# Fitting an antibody to an acidic helix and its neighboring loop

How can a binder grip a surface where charged and nonpolar groups lie side by side? Covering alanines and aromatic rings is generally rewarding, but burying a glutamate costs it its water unless a hydrogen-bond donor or positive charge compensates. This site on a bacterial phosphoribosylamine--glycine ligase posed that problem with a glutamate-rich helix, an adjacent loop and part of a strand.

Target sequence: MKVLVIGSGGREHALAWRIGKSKRVSKVFVAPGNAGTAQDANLTNIAANGVAEWLAFAKEEKIDLTVVGPRRRWPPA

Starting antibody Fv: VH: EVQLVQSGAEVKKPGESLKISCKGSGYGSSELAIGWVRQMPGKGLEWMGIIDMKDGDTRYSPSFQGQVTISADKSISTAYLQWSSLKASDTAMYYCARAYNYSSPFRFWGQGTLVTVSS VL: DIQMTQSPSSLSASVGDRVTITCRASQSVSKYLNWYQQKPGKAPKLLIYAADTLKSGVPSRFSGSGSGTDFTLTISSLQPEDFATYYCQQIYSSPSTFGQGTKVEVK

Here is the predicted structure of the unmutated complex.
């Protein structure tokens, strides 16, 4: 399962890290992420910001699950 | 499905003007970035510049700054590459390619437009 | 501008061979390094982005590695459809720049 985490903060890094520990998850992307997520060997930062870029990435990379960080609303699809 | 369709091959003389097009379809075609890449006969790829379709913001390689104009018509999801006065050294294949933004890879490419400039 | 230098410029290989191509940046580009494949008469195609991440649909025999200035594209077992020219590209800073290309030819 491929997962995309939306965010750039420490909360999003911690969330992405926990998701990456699941046996069901094969790849975790973070958009846009931060220096911490860039250093994490199990996470891949992508330069995608805003709904149009997130949707394009998710479609093109065949993301199974998109997760926004705590207290962020997921924009309409 | 994402597609980039470029205008057809051109045969021109030095001094003539030219505008070639790259029409996008699929997700984000009117909002994502389009880059232009030159490939001279038998040579490698050269990054010319990139335009953000959303707001028209444009970045050029210094080698191409002032030599070409990159523009867009968002309403028809189309980017353009334009010369005011062609030179024989402009003979090349020109590709457009789609990226999320200036800092993203070229994920989809047009078929290319061959421009031949000779007297 | 950041110069990208590929090695070798060309190589000859047989089906089944392990092929390694290197790309060196004149200054650090972190992991902002992409690999493209181009066959004669065709547009380039993205294989790898972020130095080591395969684009969806790219065969697992392709892999990328590196960070900073030194990067490697590896084809673990060359297939007939892999004879092509390969380009690296940095997207760390403007202007973006490509390597000069590496042509992989049939032996």
């Amino acid at each position: 399962m491929k997962v995309l985490v939306i965010g750039s903060g420490g909360r999003e890094h911690a969330l992405a890290w926990r998701i990456g520990k699941s046996k069901r998850v094969s790849k975790v992307f973070v958009a846009p992420g931060n220096a911490g997520t860039a250093q994490d060997a199990n996470l891949t930062n992508i330069a995608a910001n805003g709904v149009a870029e997130w949707l394009a990435f998710a479609k093109e990379e065949k993301i199974d699950l998109t997760v926004v960080g705590p207290r962020r609303r997921w924009p309409p699809a | 499905e994402v597609q980039l369709v470029q205008s057809g091959a051109e045969v021109k003389k030095p001094g003539e003007s030219l505008k070639i097009s790259c029409k996008g379809s699929g997700y984000g075609s009117s909002e994502l970035a389009i880059g232009w890449v030159r490939q001279m006969p038998g040579k490698g790829l050269e990054w010319m510049g990139i335009i953000d379709m959303k707001d028209g913001d444009t970045r050029y390689s210094p080698s191409f700054q002032g030599q070409v104009t990159i523009s867009a018509d968002k309403s028809i999801s189309t980017a353009y590459l334009q010369w005011s006065s062609l030179k024989a050294s402009d003979t090349a294949m020109y590709y457009c390619a789609r990226a999320y933004n200036y800092s993203s890879p070229f994920r989809f490419w047009g078929q290319g437009t061959l421009v031949t400039v000779s007297s | 501008d950041i110069q990208m230098t590929q090695s070798p410029s060309s190589l000859s290989a047989s089906v089944g061979d392990r092929v390694t191509i290197t790309c060196r940046a004149s200054q650090s580009v972190s992991k902002y390094l992409n690999w493209y494949q181009q066959k004669p008469g065709k547009a380039p195609k993205l294989l790898i982005y972020a130095a080591d991440t395969l684009k969806s649909g790219v065969p697992s025999r392709f892999s990328g590695s590196g960070s900073g200035t030194d990067f490697t594209l590896t084809i673990s077992s060359l297939q007939p459809e892999d004879f092509a020219t390969y380009y690296c590209q940095q997207i760390y800073s403007s202007p973006s720049t490509f390597g000069q290309g590496t042509k992989v030819e049939v032996k």

Numbering is sequential along each chain, not by an antibody scheme. All structures and effects on binding described here came from computation rather than experiment. Each round was compared with the baseline, the best design up to that point.

## Round 1

Heavy-chain G28->L/M53->L was computed to be favorable and became the baseline. Glycine 28 in CDR-H1 had made no steady contact, whereas leucine lay against target helix residues A52 and A56, whose methyl groups suit a nonpolar partner. Position 53 in CDR-H2 stayed off the target. The new packing may have helped, but its contribution was not isolated.

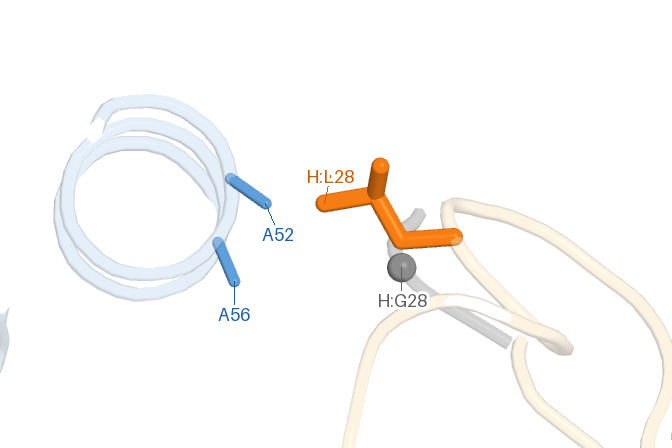
Heavy-chain G28->L by target A52 and A56, with the old side chain gray, the new one orange and the target blue. Only one of the repeated predictions is pictured each time, with dashes for its possible hydrogen bonds; the text goes by what most predictions agree on, which may be fewer bonds.

## Round 2

Heavy-chain Y100->W/F108->L, both in CDR-H3, was computed to be strongly unfavorable. Y100 had covered target E53, A56, F57 and E60, hydrogen-bonding to E60 and the F57 backbone. Tryptophan kept the E60 bond but shifted toward target I46 and A48, giving up the backbone bond and its packing on A56 and E60. Leucine 108 lost phenylalanine's contact with E60. Both changes plausibly loosened the hold on the helix.

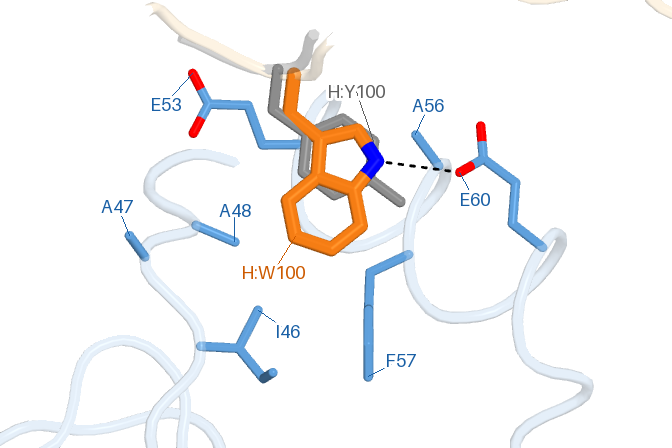
Heavy-chain Y100->W among target I46, A48, E53, A56, F57 and E60.

## Round 3

Heavy-chain S104->T with light-chain L54->I gave a favorable computed result, and both were carried forward. In CDR-H3, serine had only grazed target A47; threonine, with one more methyl group, packed against loop residues I46 and A47. Light-chain position 54 in CDR-L2 remained at the fringe of target E61, while light-chain T53 gained contact with target K27. A snugger fit to the loop was one possible explanation.

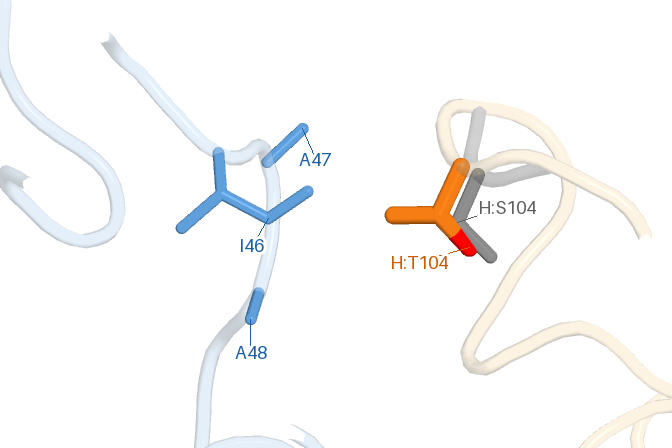
Heavy-chain S104->T beside target I46, A47 and A48.

## Round 4

The computation was strongly unfavorable for heavy-chain Y100->T with light-chain S56->D, and no reliable binding arrangement emerged. Threonine lacked the reach of the tyrosine ring. S56 in CDR-L2 had rested on target E61 and bonded to it through the backbone, so aspartate there may have set one negative charge against another.

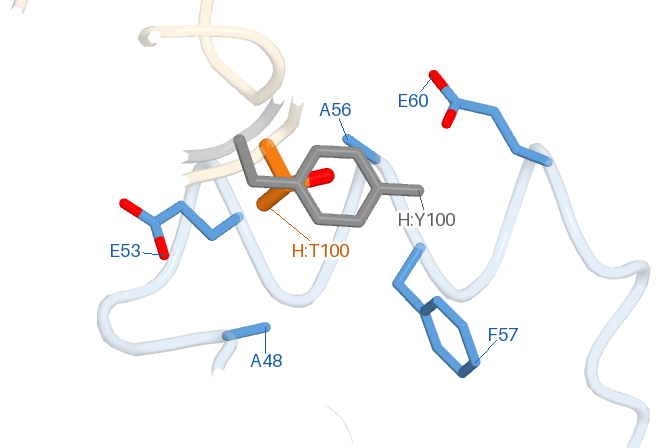
Heavy-chain Y100->T laid onto the earlier pose, near target E53, A56, F57 and E60.

## Round 5

Heavy-chain D52->S with light-chain I91->T was computed to be favorable, making this the new baseline. Neither position, in CDR-H2 and CDR-L3 respectively, touched the target steadily before or after. Heavy-chain K54 even lost a salt bridge to target E53, and light-chain T53 lost its contact with target K27. The contacts did not explain the gain.

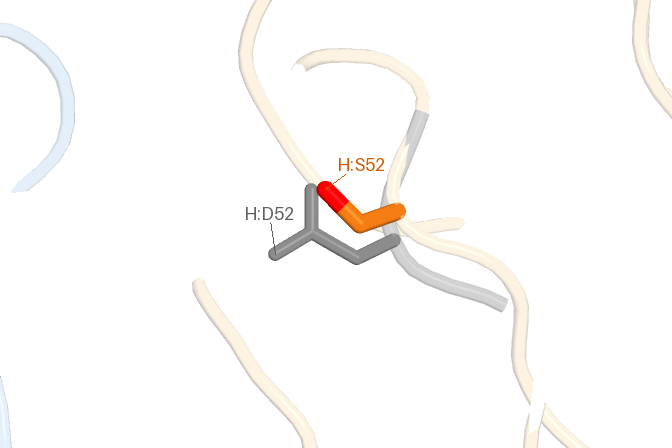
Heavy-chain D52->S, with no target residue close enough to draw.

## Round 6

Heavy-chain A33->S with light-chain I54->L was computed to be essentially neutral, so the baseline stood. Position 33 in CDR-H1 stayed clear of the target, and either isomer at light-chain 54 merely brushed target E61. Since this undid half of round 3 at no evident cost, it hinted that heavy-chain T104 had mattered more there.

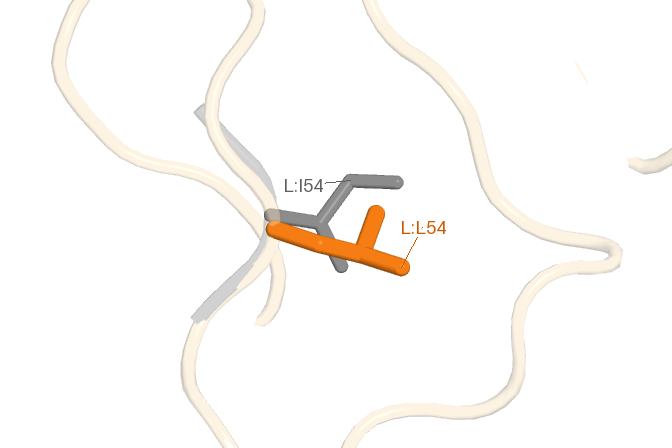
Light-chain I54->L, with no target residue near enough to show.

## Round 7

For heavy-chain L28->F with light-chain Y49->V, the computed effect was highly unfavorable, and the complex could not be modelled with confidence. Although a framework residue, Y49 had packed against target F29, I46, F57 and E61 and hydrogen-bonded to E61. Valine offered neither that breadth nor a hydroxyl. The bulkier phenylalanine, replacing leucine over target A52 and A56, may also have contributed.

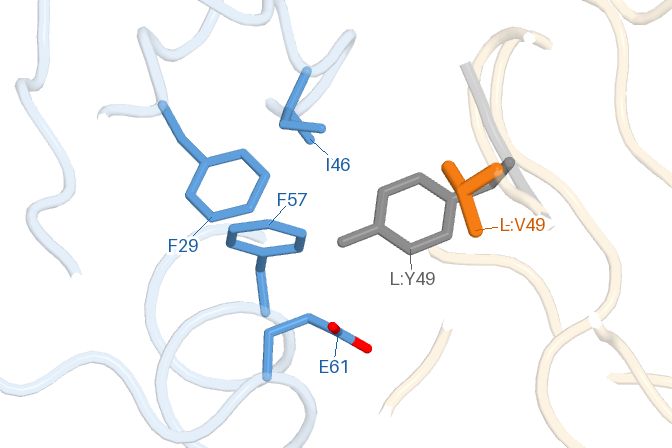
Light-chain Y49->V placed on the earlier pose, facing target F29, I46, F57 and E61.

## Round 8

Heavy-chain F108->L with light-chain A50->Y came out strongly unfavorable in the computation. In CDR-L2, tyrosine packed against target T44 and N45, which alanine had scarcely reached. However, leucine 108 again lost contact with target E60, and heavy-chain Y27 stopped packing on it too. New contact at the loop apparently could not offset the disturbance around this glutamate.

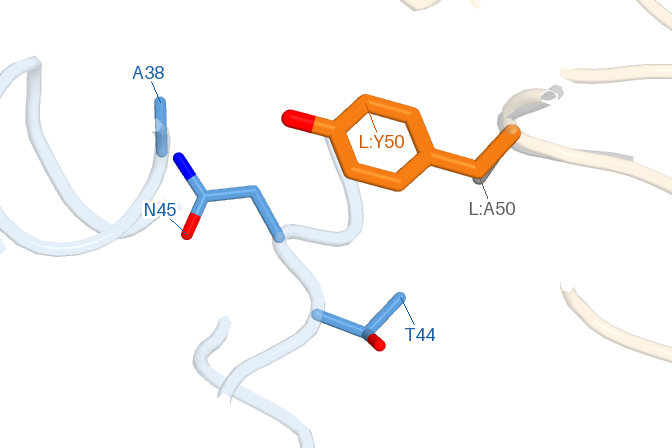
Light-chain A50->Y next to target A38, T44 and N45.

## Round 9

Heavy-chain Y100->L/R107->G was computed to be very unfavorable, leaving no trustworthy pose. R107 in CDR-H3 had formed salt bridges with target E60 and E61, which glycine could not replace. Leucine retained nonpolar bulk at position 100 but could not supply tyrosine's side-chain hydrogen bonds. Together they probably left the acidic end of the helix short of partners.

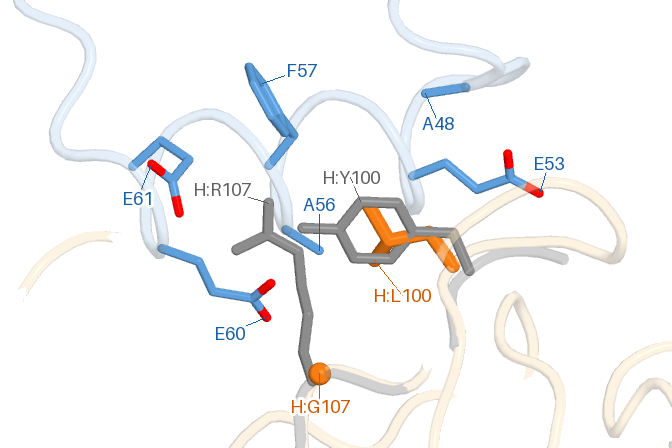
Heavy-chain Y100->L/R107->G overlaid on the earlier pose, near target E53, F57, E60 and E61.

## Round 10

An unfavorable result was computed for heavy-chain L32->F/T104->M. In CDR-H1, phenylalanine kept leucine's contacts with target A52 and E53 and added A56. Methionine reached target I46 as well as A47, where threonine in this baseline packed only on A47. Heavy-chain Y100 gained a bond to the target A56 backbone, but heavy-chain L28 lost that alanine. The larger side chains may have displaced their neighbors rather than filled empty space.

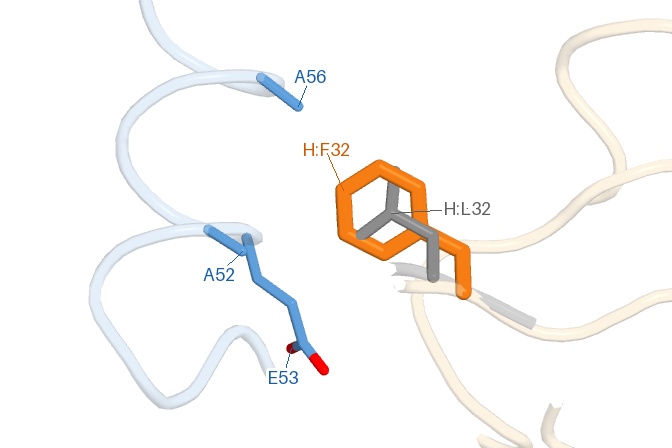
Heavy-chain L32->F against target A52, E53 and A56.

## Round 11

Heavy-chain Y27->E/Y100->N was computed to be severely unfavorable, with no dependable placement on the target. Y27 in CDR-H1 had lain across target A56, K59 and E60 and hydrogen-bonded to E60. Glutamate there risked repelling E60, while asparagine at 100 was polar but probably too short to stand in for tyrosine.

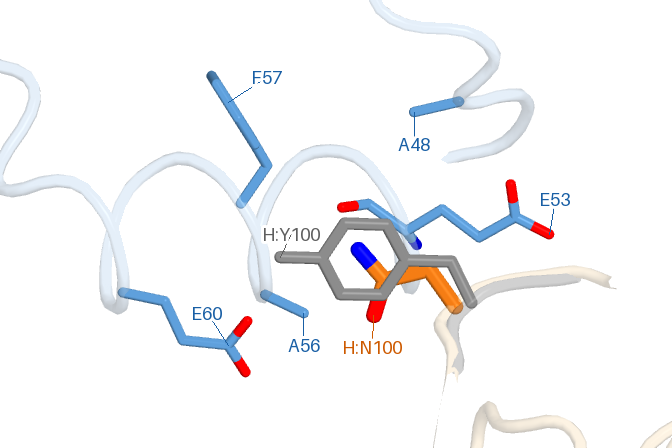
Heavy-chain Y100->N superposed on the earlier pose, by target E53, A56, F57 and E60.

## Round 12

Heavy-chain Y100->F/T104->G was unfavorable by computation. Phenylalanine preserved the packing on target E53, A56, F57 and E60 but lost both hydrogen bonds, and glycine gave up target A47. The penalty was milder than in the earlier rounds that replaced Y100. This suggested that the ring's shape did much of the work, although the accompanying mutations differed and the hydroxyl's value was not isolated.

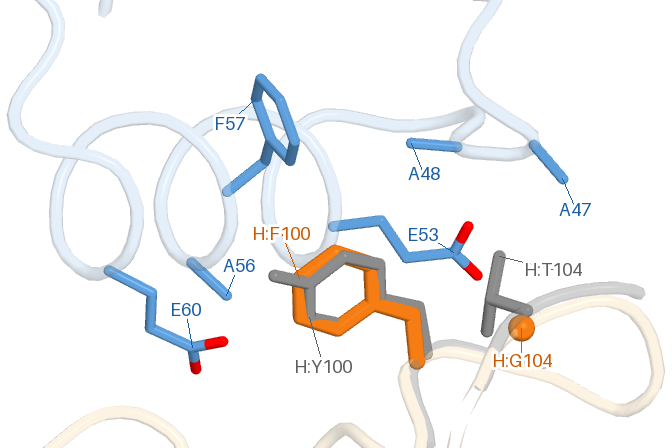
Heavy-chain Y100->F/T104->G near target A47, E53, A56, F57 and E60.

## Round 13

With heavy-chain E31->V/T104->W, the computed outcome was strongly unfavorable. Valine in CDR-H1 retained little of glutamate's contact with target A52. Tryptophan spread over target I46, A47 and F57 and bonded to the A47 backbone. Meanwhile, heavy-chain L32 lost target A52 and E53, and heavy-chain Y100 lost its bond to the F57 backbone. The large indole may have pried the antibody away from the helix.

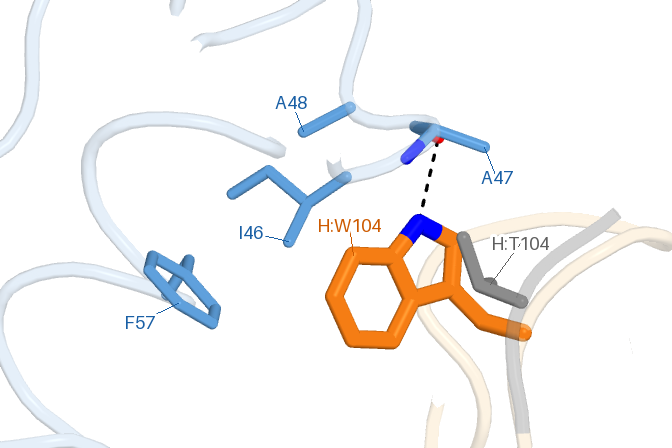
Heavy-chain T104->W among target I46, A47, A48 and F57.

## Round 14

Heavy-chain L32->Q/F108->Y was computed to be heavily unfavorable. Glutamine only skimmed target A52 and A56, where leucine had packed on A52 and E53. Tyrosine 108 kept contact with target E60 and added a hydrogen bond, but heavy-chain R98 in CDR-H3 lost its salt bridge to that residue. The hydroxyl may have displaced a better, charged partner.

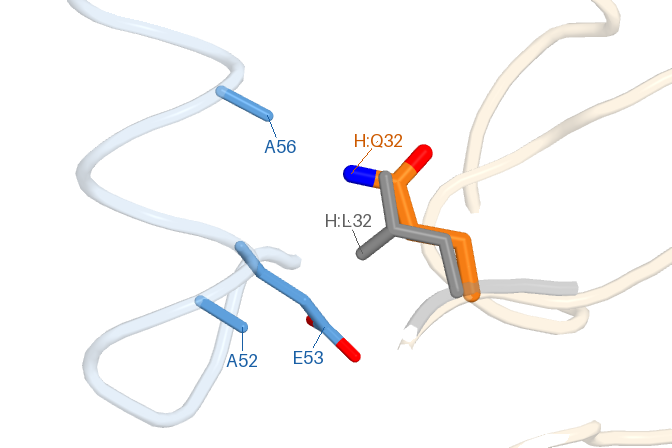
Heavy-chain L32->Q alongside target A52, E53 and A56.

## Round 15

Computation rated heavy-chain S103->G with light-chain Y49->R strongly unfavorable and yielded no convincing pose. S103 in CDR-H3 had made only marginal contact with target A47, though glycine could have loosened the CDR. Arginine might in principle pair with target E61, but it was probably a poor substitute for a ring against target F29, I46 and F57.

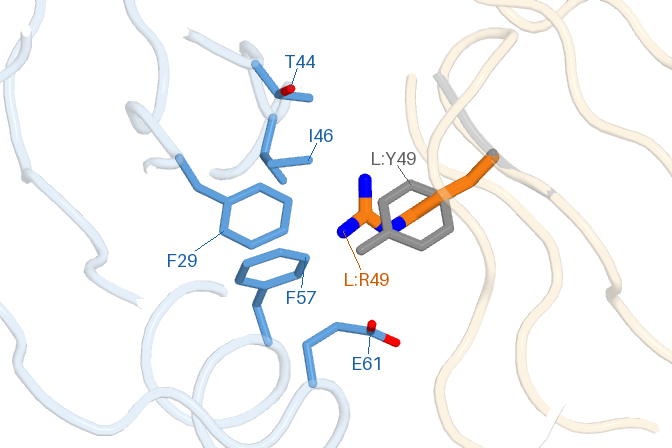
Light-chain Y49->R set onto the earlier pose, near target F29, I46, F57 and E61.

## Round 16

Heavy-chain Y27->Q/F108->N had a large, unfavorable computed effect. Glutamine lost all of tyrosine's steady contacts with target A56, K59 and E60, and asparagine hardly reached E60. Amides can donate hydrogen bonds to glutamate, yet neither did so here. The rings had apparently provided reach and surface that these polar groups lacked.

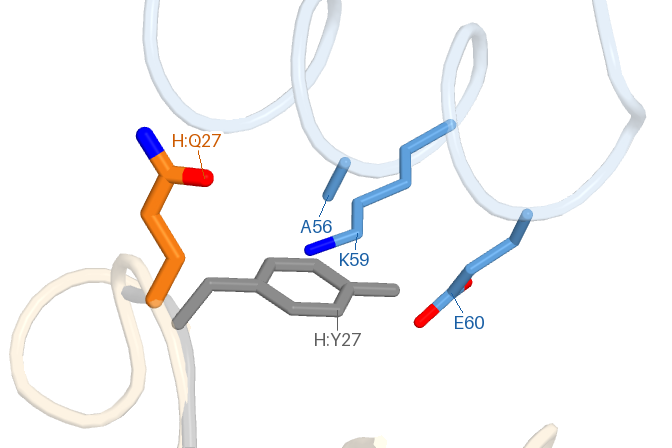
Heavy-chain Y27->Q by target A56, K59 and E60.

## Round 17

Heavy-chain L28->G/L53->M, the reversal of round 1, was computed to make little difference, and the baseline was retained. Glycine gave up the packing on target A52 and A56, and position 53 remained out of contact. The benefit seen in round 1 thus seemed to depend on the surrounding sequence, and leucine's contact looked dispensable here.

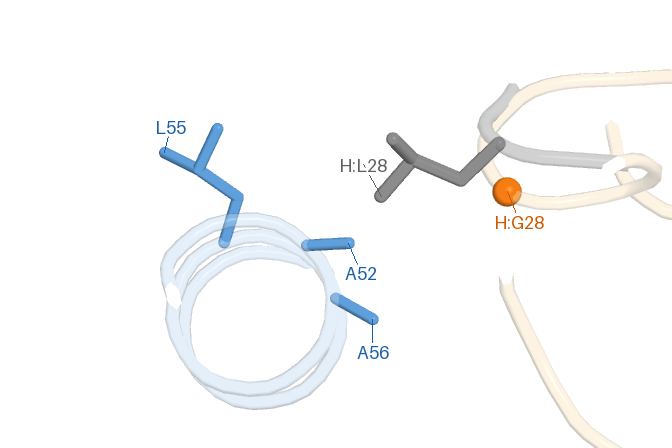
Heavy-chain L28->G near target A52, L55 and A56.

## Round 18

Heavy-chain L28->R/L32->Y was computed to be sharply unfavorable. Neither new residue held steady contact, whereas the leucines had together covered target A52, E53 and A56. Heavy-chain Y27 also lost target K59. Because removing the position 28 side chain had been tolerated, the likelier causes were the change at 32 or a poor fit of charged arginine beside the alanines.

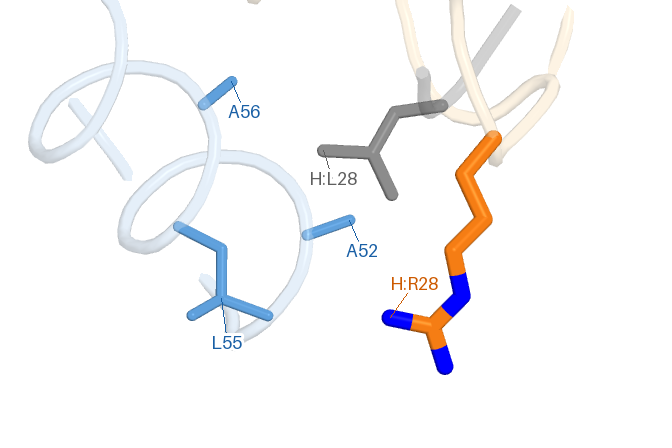
Heavy-chain L28->R beside target A52, L55 and A56.

## The best design

The round 5 design remained the best, combining heavy-chain G28->L/D52->S/M53->L/S104->T with light-chain L54->I/I91->T. It was computed to be far more favorable than the start, with a confidently modelled interface.

Final sequence: VH: EVQLVQSGAEVKKPGESLKISCKGSGYLSSELAIGWVRQMPGKGLEWMGIISLKDGDTRYSPSFQGQVTISADKSISTAYLQWSSLKASDTAMYYCARAYNYSTPFRFWGQGTLVTVSS VL: DIQMTQSPSSLSASVGDRVTITCRASQSVSKYLNWYQQKPGKAPKLLIYAADTIKSGVPSRFSGSGSGTDFTLTISSLQPEDFATYYCQQTYSSPSTFGQGTKVEVK

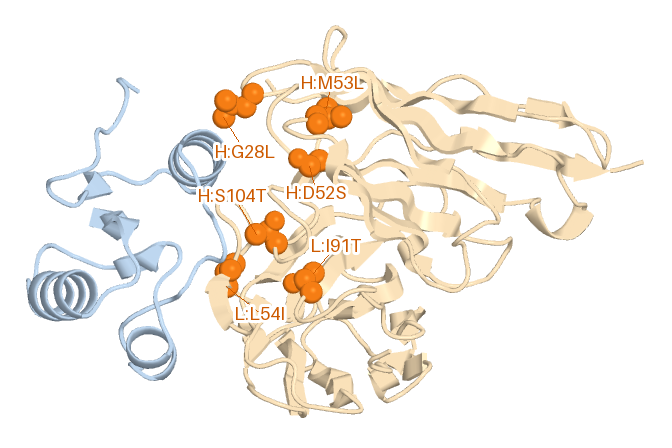
The whole final complex, with the target pale blue, the binder pale orange and side chains that differ from the start as orange spheres.

## What the predictions favored

Mutations always came in pairs, so preferences at single positions remained inferences. The predictions favored tyrosines that combined packing with hydrogen bonding: heavy-chain Y100 along the target helix, heavy-chain Y27 over target K59 and E60, and light-chain Y49 across target F29, I46, F57 and E61. Heavy-chain R98 and R107 supplied positive charge for target E60 and E61, with heavy-chain F108 packed against E60.

Around this core, modest side chains were preferred: leucine at heavy-chain 32, threonine at heavy-chain 104 and serine at light-chain 56. Heavy-chain N101, never varied, bonded to target E53 and the A47 backbone. Heavy-chain 28 accepted leucine or glycine.

The predictions argued against replacing the interface aromatics, removing arginine or adding acids near the glutamates, and putting bulky residues at heavy-chain 32 or 104. Above all, they disfavored new contacts that came at the expense of the existing hold on the helix.